# Reshaping a nanobody's interface with a zinc uptake regulator

The target was the Fur-family zinc uptake regulator of Propionispora vibrioides, or possibly one domain of it: MNEIIAFLRKKDYRITVQRKAILESLVTCGQFFSAQQVFDNVKRTYQDISFDTIYRNLNLFSAFGLLQQIHLPKGDGSVFEITEEPHPHLICLRCGKIQCVDNTLVDLTVINEALWPGFTICRYSLEFYGYCSECRDAQRLSEERKETNVCI

The starting nanobody was: QVQLQESGGGLVQAGGSLRVSCAASGRTSGRYPMAWFRQAPGKEREFLAAMFFDIIAKYGDSVRGRFTISRDYAKNSVDLQLDGLRPEDTAVYYCAAGLSFNGLSNPESVKYWGQGTQVTVSS

Predicted starting complex, target first:
């Protein structure tokens, strides 16, 4: 944690006014936010900023462990979450609701260098796709039981 | 598992100041964003402030300009400076930690709660 902050400060001429503005805009977003939402927020102040600049900074912050990137189904892209501790997510295929999962429910210690020699793991993303109880119940009430997704 | 312990509560006269502190212990790896809430008798828990690392703070509407959150890495603690206190600030003040910084403003998204420290403001 302090290592990430110290790393950013050691690269002090890389903490531009734009990068600080991007960081500040993140806390005005909801819990889960897209690169487009960040772009729209920052563009109000920095009209010449490109979407690519926003996306590169979001990827940089993800690499430093400031953000967790969450992959949406069906090529809907990604959203981001400000977090210091990576954790899994449940994503509803019908309504898009995203729920955080306690990382203690997934034993990641079984994934290590002994099983994957020659590979160093820096970060991960783990998403479970399915149906929230509300959407599952609504499907039952609407009658037709035509499942379009194979569930486990 | 993380344990959160608040301290610094007490009795203070209206207009006064108080500093509440929260020490985190039992961490194994990773860090959690931390926040302060309060709960007055008969009311729901109210978000006061959250701190992301030591660089970004977020404040609830009711405390704008009066309360200041800060973080002390040497002590592994997060503090809330309470200034300009009024009788309606009387409450139990809770330290909180959770997985998502922006989610911390919602009590239902909090993963760990402290036991609370009583702040009482006399008129």
């Amino acid at each position: 944690m302090n290592e990430i902050i110290a790393f950013l400060r050691k690269k002090d001429y890389r903490i531009t006014v734009q990068r600080k503005a991007i960081l500040e805009s993140l806390v005005t977003c909801g819990q889960f936010f897209s690169a487009q939402q960040v772009f729209d927020n920052v563009k109000r102040t920095y009209q010449d900023i490109s979407f690519d600049t926003i996306y590169r900074n979001l990827n940089l912050f993800s690499a430093f462990g400031l953000l967790q990137q969450i992959h949406l189904p069906k090529g809907d892209g990604s959203v981001f979450e400000i977090t210091e501790e990576p954790h899994p997510h449940l994503i509803c295929l019908r309504c898009g609701k995203i729920q955080c999962v306690d990382n203690t429910l997934v034993d990641l210690t079984v994934i290590n260098e002994a099983l994957w020699p020659g590979f160093t793991i820096c970060r991960y993303s783990l998403e479970f796709y399915g149906y929230c109880s509300e959407c599952r119940d609504a499907q039952r009430l609407s009658e037709e039981r035509k499942e379009t997704n194979v569930c486990i | 598992q993380v344990q959160l312990q608040e301290s610094g509560g007490g009795l203070v006269q209206a207009g006064g100041s108080l500093r509440v502190s929260c020490a985190a212990s039992g961490r194994t790896s990773g860090r959690y964003p931390m926040a302060w809430f309060r709960q007055a008798p008969g009311k729901e828990r109210e978000f006061l402030a959250a701190m992301f690392f030591d660089i970004i703070a977020k404040y609830g509407d009711s405390v704008r300009g009066r309360f200041t959150i800060s973080r002390d890495y040497a002590k592994n603690s997060v503090d809330l400076q309470l200034d300009g206190l009024r009788p309606e600030d009387t409450a139990v003040y809770y330290c909180a930690a959770g997985l998502s910084f922006n989610g911390l403003s919602n009590p239902e998204s909090v993963k760990y709660w402290g036991q609370g420290t009583q702040v009482t403001v006399s008129s």

The site ran from the target's helix at Leu23 to Val27, past a strand carrying Glu81 and Ile82, to the loop at Thr83 and Glu84. The nanobody's CDR2 loop lay on hydrophobic side chains, while CDR3 hydrogen-bonded to the target's backbone. Numbering is sequential along each chain and follows no antibody scheme.

Every structure and binding outcome here came from computation, not experiment. Each design was built on, and compared with, the best one so far, called the template.

## The edges of the site

If tested, L99T should come out far behind the starting template. In CDR3, Leu99 had rested on target His87 and made a backbone hydrogen bond to Thr83. Threonine left no reliable model of the complex, perhaps because a polar, branched side chain suited this stretch of loop poorly.

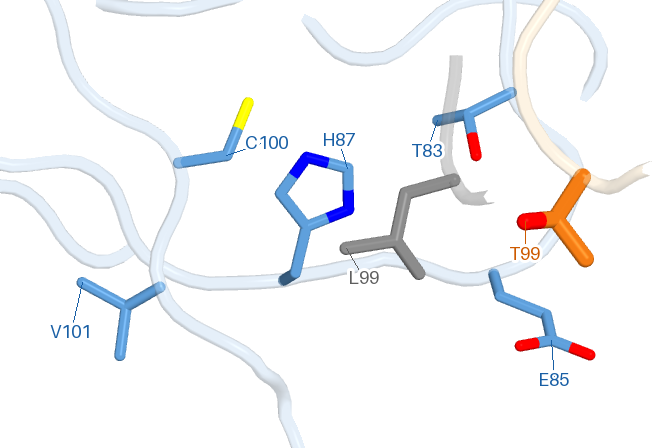
L99T near target Thr83 and His87, with the old side chain gray, the new one orange and target residues blue. Here and below, any dashes link polar atoms that lie close in one sampled model; the text counts only contacts that most of the models share.

When it came to G30P/D54S, predicted binding got worse. Position 30 in CDR1 only grazed the target before and after, and position 54 in CDR2 had no stable contact. Nanobody Pro33 lost its packing on target Glu84, possibly because the added proline constrained CDR1.

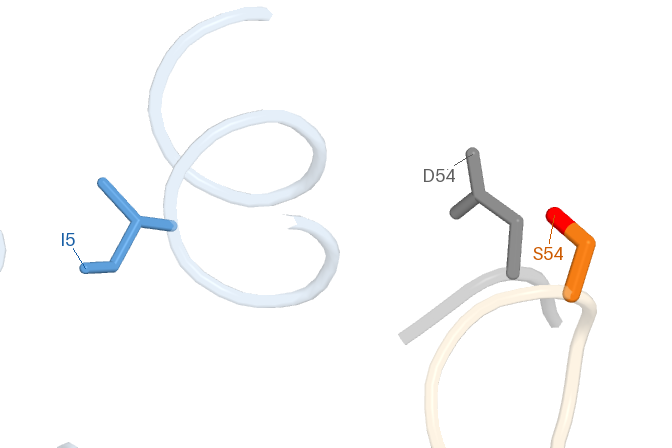
D54S near target Ile5.

Scoring placed I56V about level with the template, which stayed. Ile56 had covered target Leu23 and Val27. The shorter valine reached only Val27, which nanobody Asn102 now also touched, so the Leu23 contact seemed dispensable.

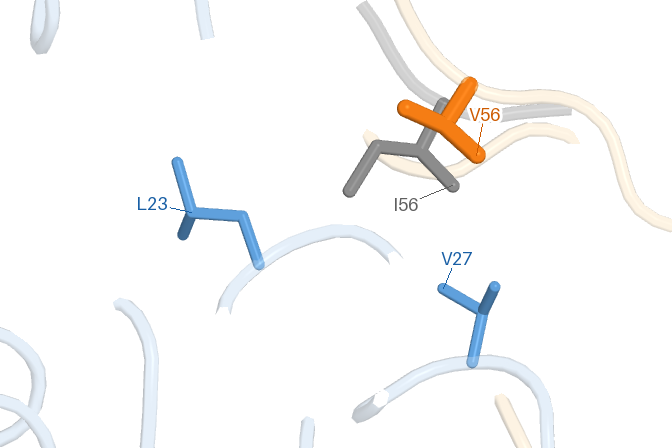
I56V beside target Leu23 and Val27.

## The helix end and the flanking loops

N102F was expected to finish far behind the template. Asn102 in CDR3 had hydrogen-bonded to the backbone of target Leu26, Cys29 and Gly30, where the helix ends. A phenyl ring cannot replace an amide's hydrogen bonds, which probably explains why no credible complex emerged.

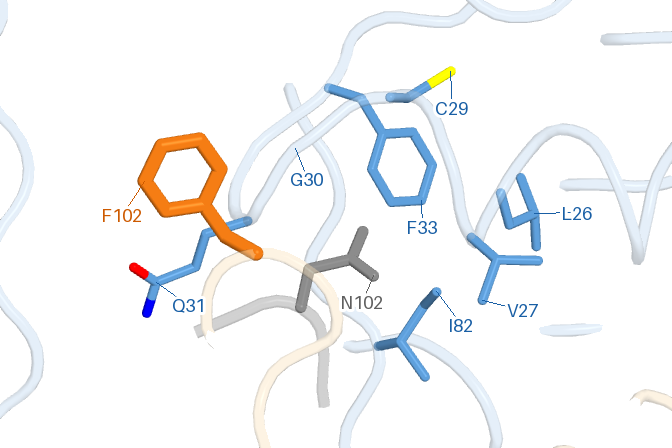
N102F beside target Leu26, Cys29 and Gly30.

With R31K/Y32E/S109V, predicted binding fell sharply, and the nanobody found no convincing placement. The original residues had only brushed the target, so lost contacts explained little. Glu32 may have been repelled by target Glu84, though its effect was not isolated.

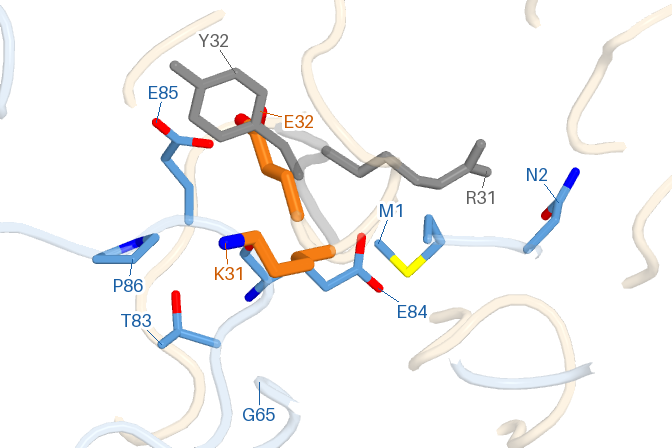
R31K/Y32E near target Glu84 and Glu85, with the variant laid onto the earlier design's pose.

## The hydrophobic patch and the strand

Scoring put F53I/I56L above the template, and it became the new one. In CDR2, Phe53 had touched target Met1, Leu66 and Glu84, with a backbone hydrogen bond to the last. Ile53 only packed on Glu84, Leu56 kept only target Val27, and nanobody Pro33 lost its Glu84 contact. These losses did not explain the gain, and neither substitution could be credited alone.

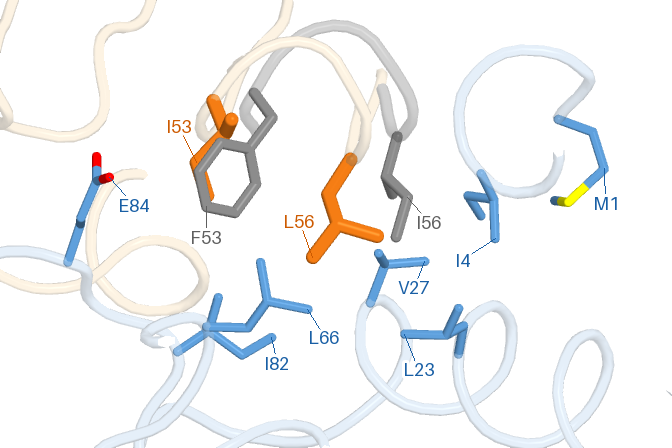
F53I/I56L among target Leu23, Val27, Leu66 and Glu84.

In a test, Y32R/L99P/S105I should trail the new template by a wide margin. Arg32 formed a salt bridge with target Glu85, which tyrosine had only skimmed. Pro99 kept the backbone bond to target Thr83, nanobody Lys58 gained one to the target's Val27 backbone, and position 105 stayed clear of the interface. The contacts gave no evident reason for the drop.

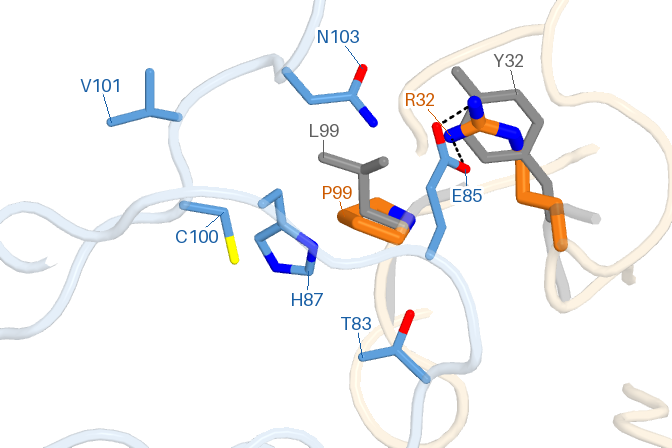
L99P/Y32R near target Thr83, Glu85 and His87.

For L56I/F101I/S109K, predicted binding was much poorer, with no dependable model. Isoleucine had already been tolerated at 56, and Ser109 was peripheral. Suspicion therefore fell on losing Phe101, which had packed against target Val27 and Ile82 while pairing its backbone with that of Ile82.

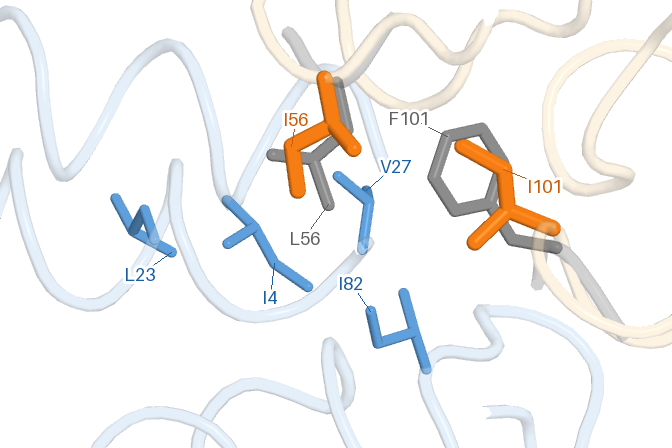
L56I/F101I beside target Val27 and Ile82.

## Around the acidic loop

G30V/P33I/L99P scored above the template and replaced it. Positions 30 and 33 had lacked stable contacts, but Val30 now packed on target Glu85 and Asn103, and Ile33 on Thr83. Nanobody Arg31 gained a hydrogen bond to the target's Glu84 backbone. Pro99 gave up leucine's packing but kept the bond to target Thr83. Closer engagement of CDR1 plausibly helped, although the three effects were inseparable.

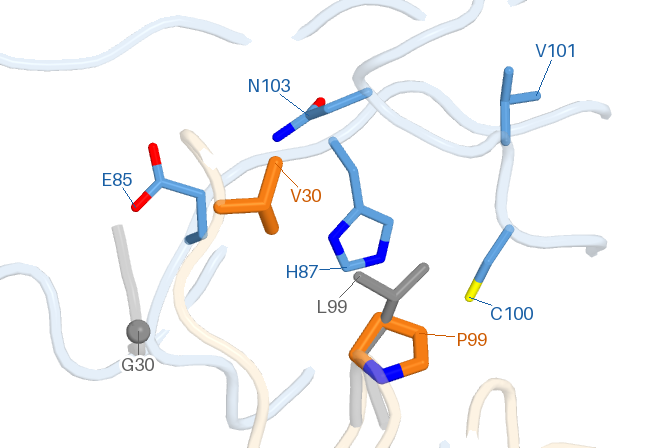
L99P/G30V near target Glu85, His87 and Asn103.

If made, V30L/F52Y/I53D should fall far short of this template, and it yielded no trustworthy complex. Val30 had touched target Glu85, Phe52 had nestled against Leu66 and Ile82, and Ile53 had rested on Glu84. Burying a hydroxyl or setting aspartate beside glutamate could each have been costly.

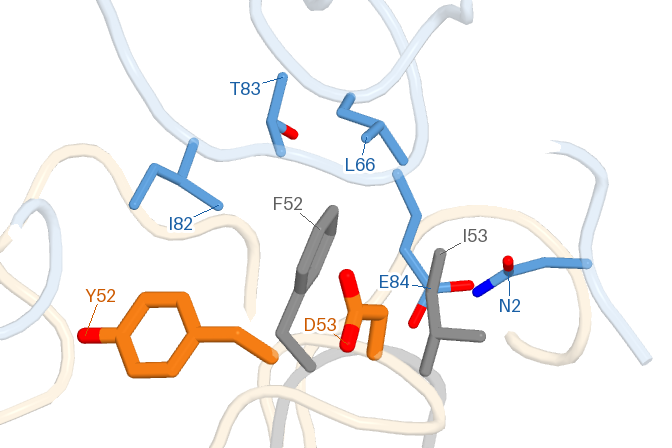
F52Y/I53D near target Leu66, Ile82 and Glu84, with the variant laid onto the earlier design's pose.

As for R31M/F52W/F101N, predicted binding dropped steeply, leaving no reliable placement. Methionine could not keep Arg31's salt bridges to target Glu84 and Glu85. Tryptophan added bulk and asparagine added polarity where two phenylalanines had covered target Ile82. Any of these might have been responsible.

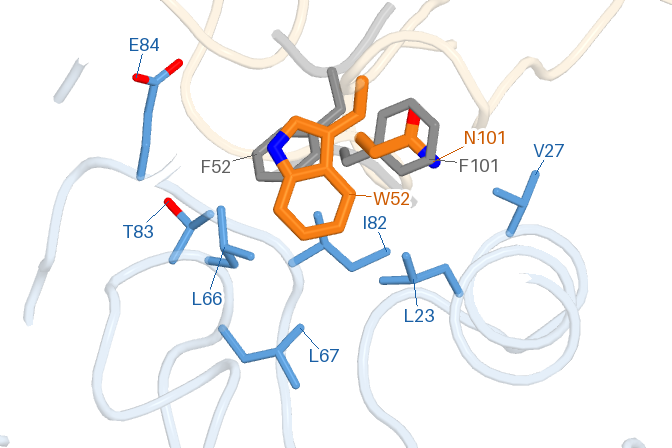
R31M/F52W/F101N is shown at positions 52 and 101, near target Val27, Leu66 and Ile82.

Scoring left R31I/N102Y far below the template, without a credible complex. It removed both the charge facing the target's acidic loop and the amide at the helix end. As with N102F, an aromatic ring seemed a poor stand-in for Asn102.

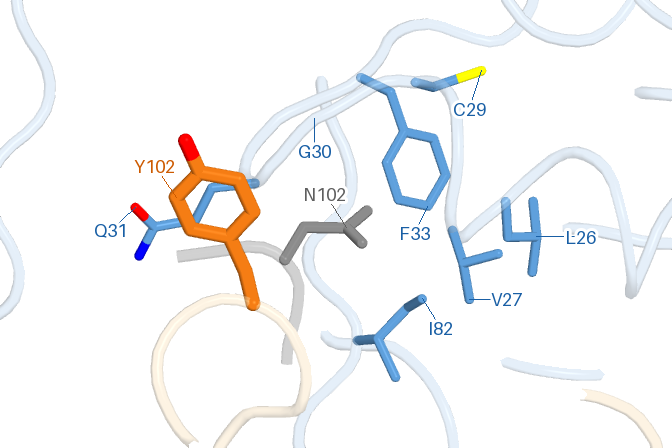
N102Y beside target Leu26, Cys29 and Gly30.

I33R/I53D/F101L was expected to land well behind, by a large margin and with no convincing model. Arginine replaced the compact contact on target Thr83, aspartate again faced Glu84, and leucine replaced the ring on Val27 and Ile82. Even a hydrophobic replacement at 101 might have been inadequate, but the other substitutions clouded that reading.

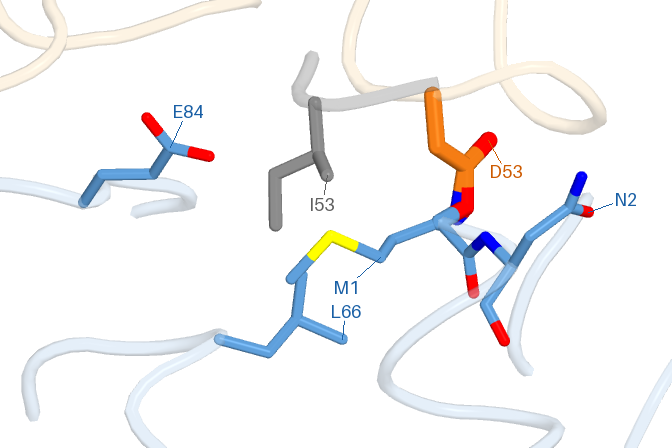
I53D near target Leu66 and Glu84.

## CDR3 and the polar rim

With P99G/G103Y, predicted binding became much worse. Gly99 lost the backbone bond to target Thr83, while Tyr103 packed on and hydrogen-bonded to Gln31. The nanobody shifted: its Tyr32 gained contacts, but its Val30, Arg31 and Phe52 lost some with the acidic loop. A looser CDR3 or the added bulk may have displaced it.

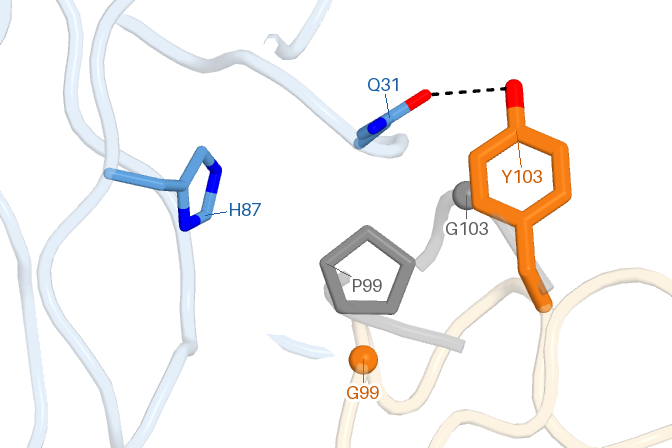
P99G/G103Y near target Gln31 and His87.

I33N/S100K/K111H scored far beneath the template and gave no dependable complex. Ile33 had packed on target Thr83, Ser100 had fitted against Gln31 and hydrogen-bonded to Glu81, and Lys111 had paired with Asp102. Lysine may have been too long for the serine's niche, and mostly neutral histidine would probably weaken the salt bridge.

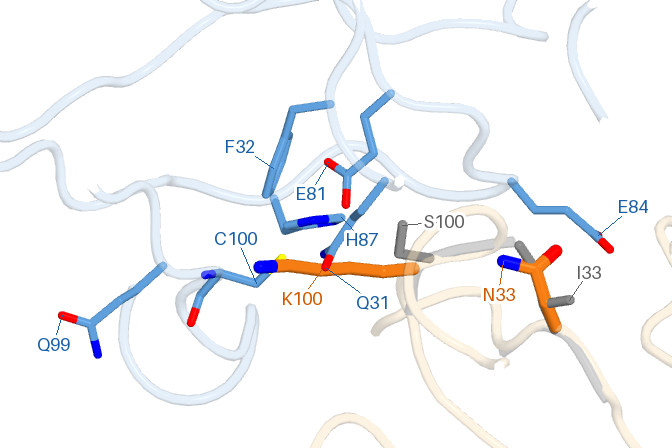
S100K/I33N near target Gln31, Glu81 and Glu84, with the variant laid onto the earlier design's pose.

## Between the target's Leu66 and Glu84

If tested, Y32R should come out ahead, and it became the template. Tyrosine had only grazed the target, whereas arginine hydrogen-bonded to the Gly65 backbone, packed on Glu84 and bonded to it through its own backbone. Nanobody Ile33 and Pro99 also gained backbone bonds to Glu84, apparently outweighing contacts lost by Val30, Arg31 and Phe52. The same substitution had appeared in a much poorer design, so its value probably depended on the surrounding sequence.

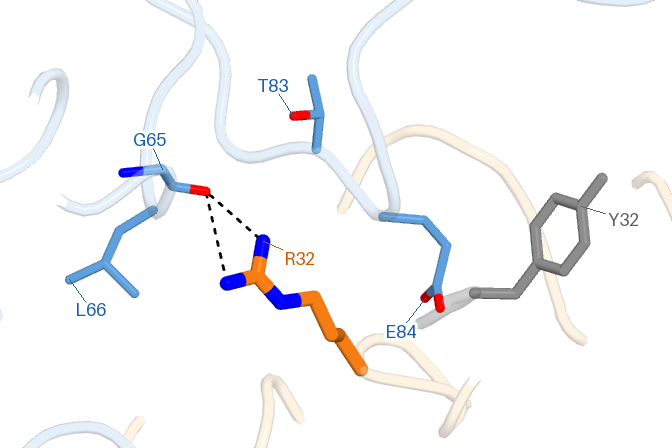
Y32R near target Gly65 and Glu84, with the old binder laid onto the new pose.

When it came to R31K/I53N/L56F, predicted binding declined and the template stayed. Lys31 lost arginine's salt bridge to target Glu84, Asn53 lost a faint touch on Leu66, and nanobody Ser100 lost its bond to target Gln31. Phe56 extended its packing to target Leu66 and Ile82, and nanobody Pro99 regained its bond to target Thr83, but these seemingly did not compensate.

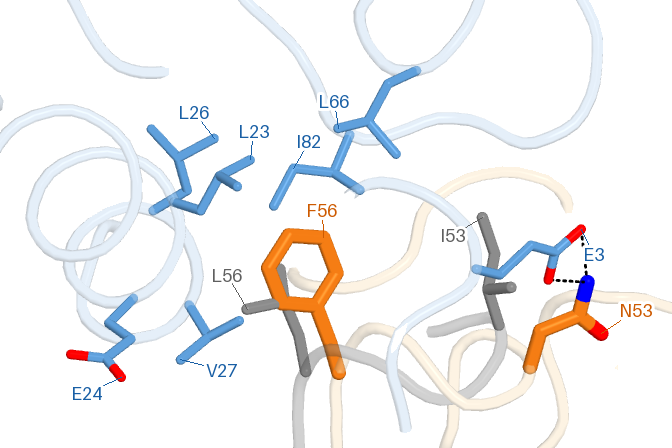
L56F/I53N near target Leu23, Val27, Leu66 and Ile82.

## What the target favored

The best design carried G30V/Y32R/P33I/F53I/I56L/L99P and was predicted to bind far better than the start, with a confidently modelled interface: QVQLQESGGGLVQAGGSLRVSCAASGRTSVRRIMAWFRQAPGKEREFLAAMFIDILAKYGDSVRGRFTISRDYAKNSVDLQLDGLRPEDTAVYYCAAGPSFNGLSNPESVKYWGQGTQVTVSS

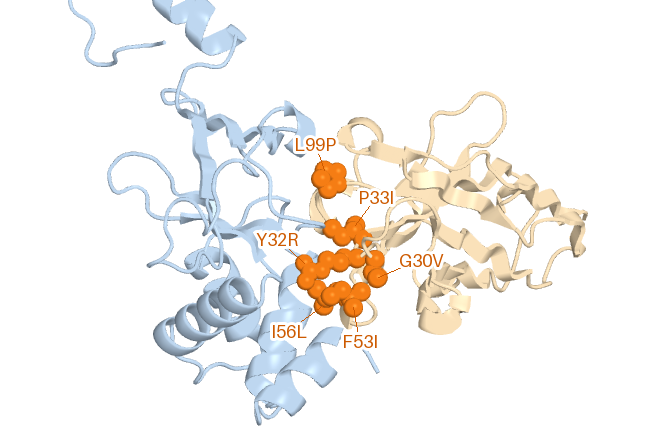
The final complex, with the target pale blue, the nanobody pale orange and side chains that differ from the start as orange spheres.

The predictions favored a CDR3 that gripped the target's backbone, with Asn102 at the helix end, Phe101 against Ile82 and Pro99 at Glu84. Small, polar Ser100 suited target Gln31 and Glu81, and Lys111 suited Asp102. In CDR1, they favored arginines at 31 and 32 and isoleucine at 33, all gathered around target Glu84. In CDR2, Phe52 covered target Leu66 and Ile82, while an aliphatic residue at 56 sufficed for Val27.

They disfavored aromatic rings at 102 and threonine at 99. Acidic residues facing Glu84 and replacements of Phe52 or Phe101 also fared badly, although only ever in combination with other substitutions.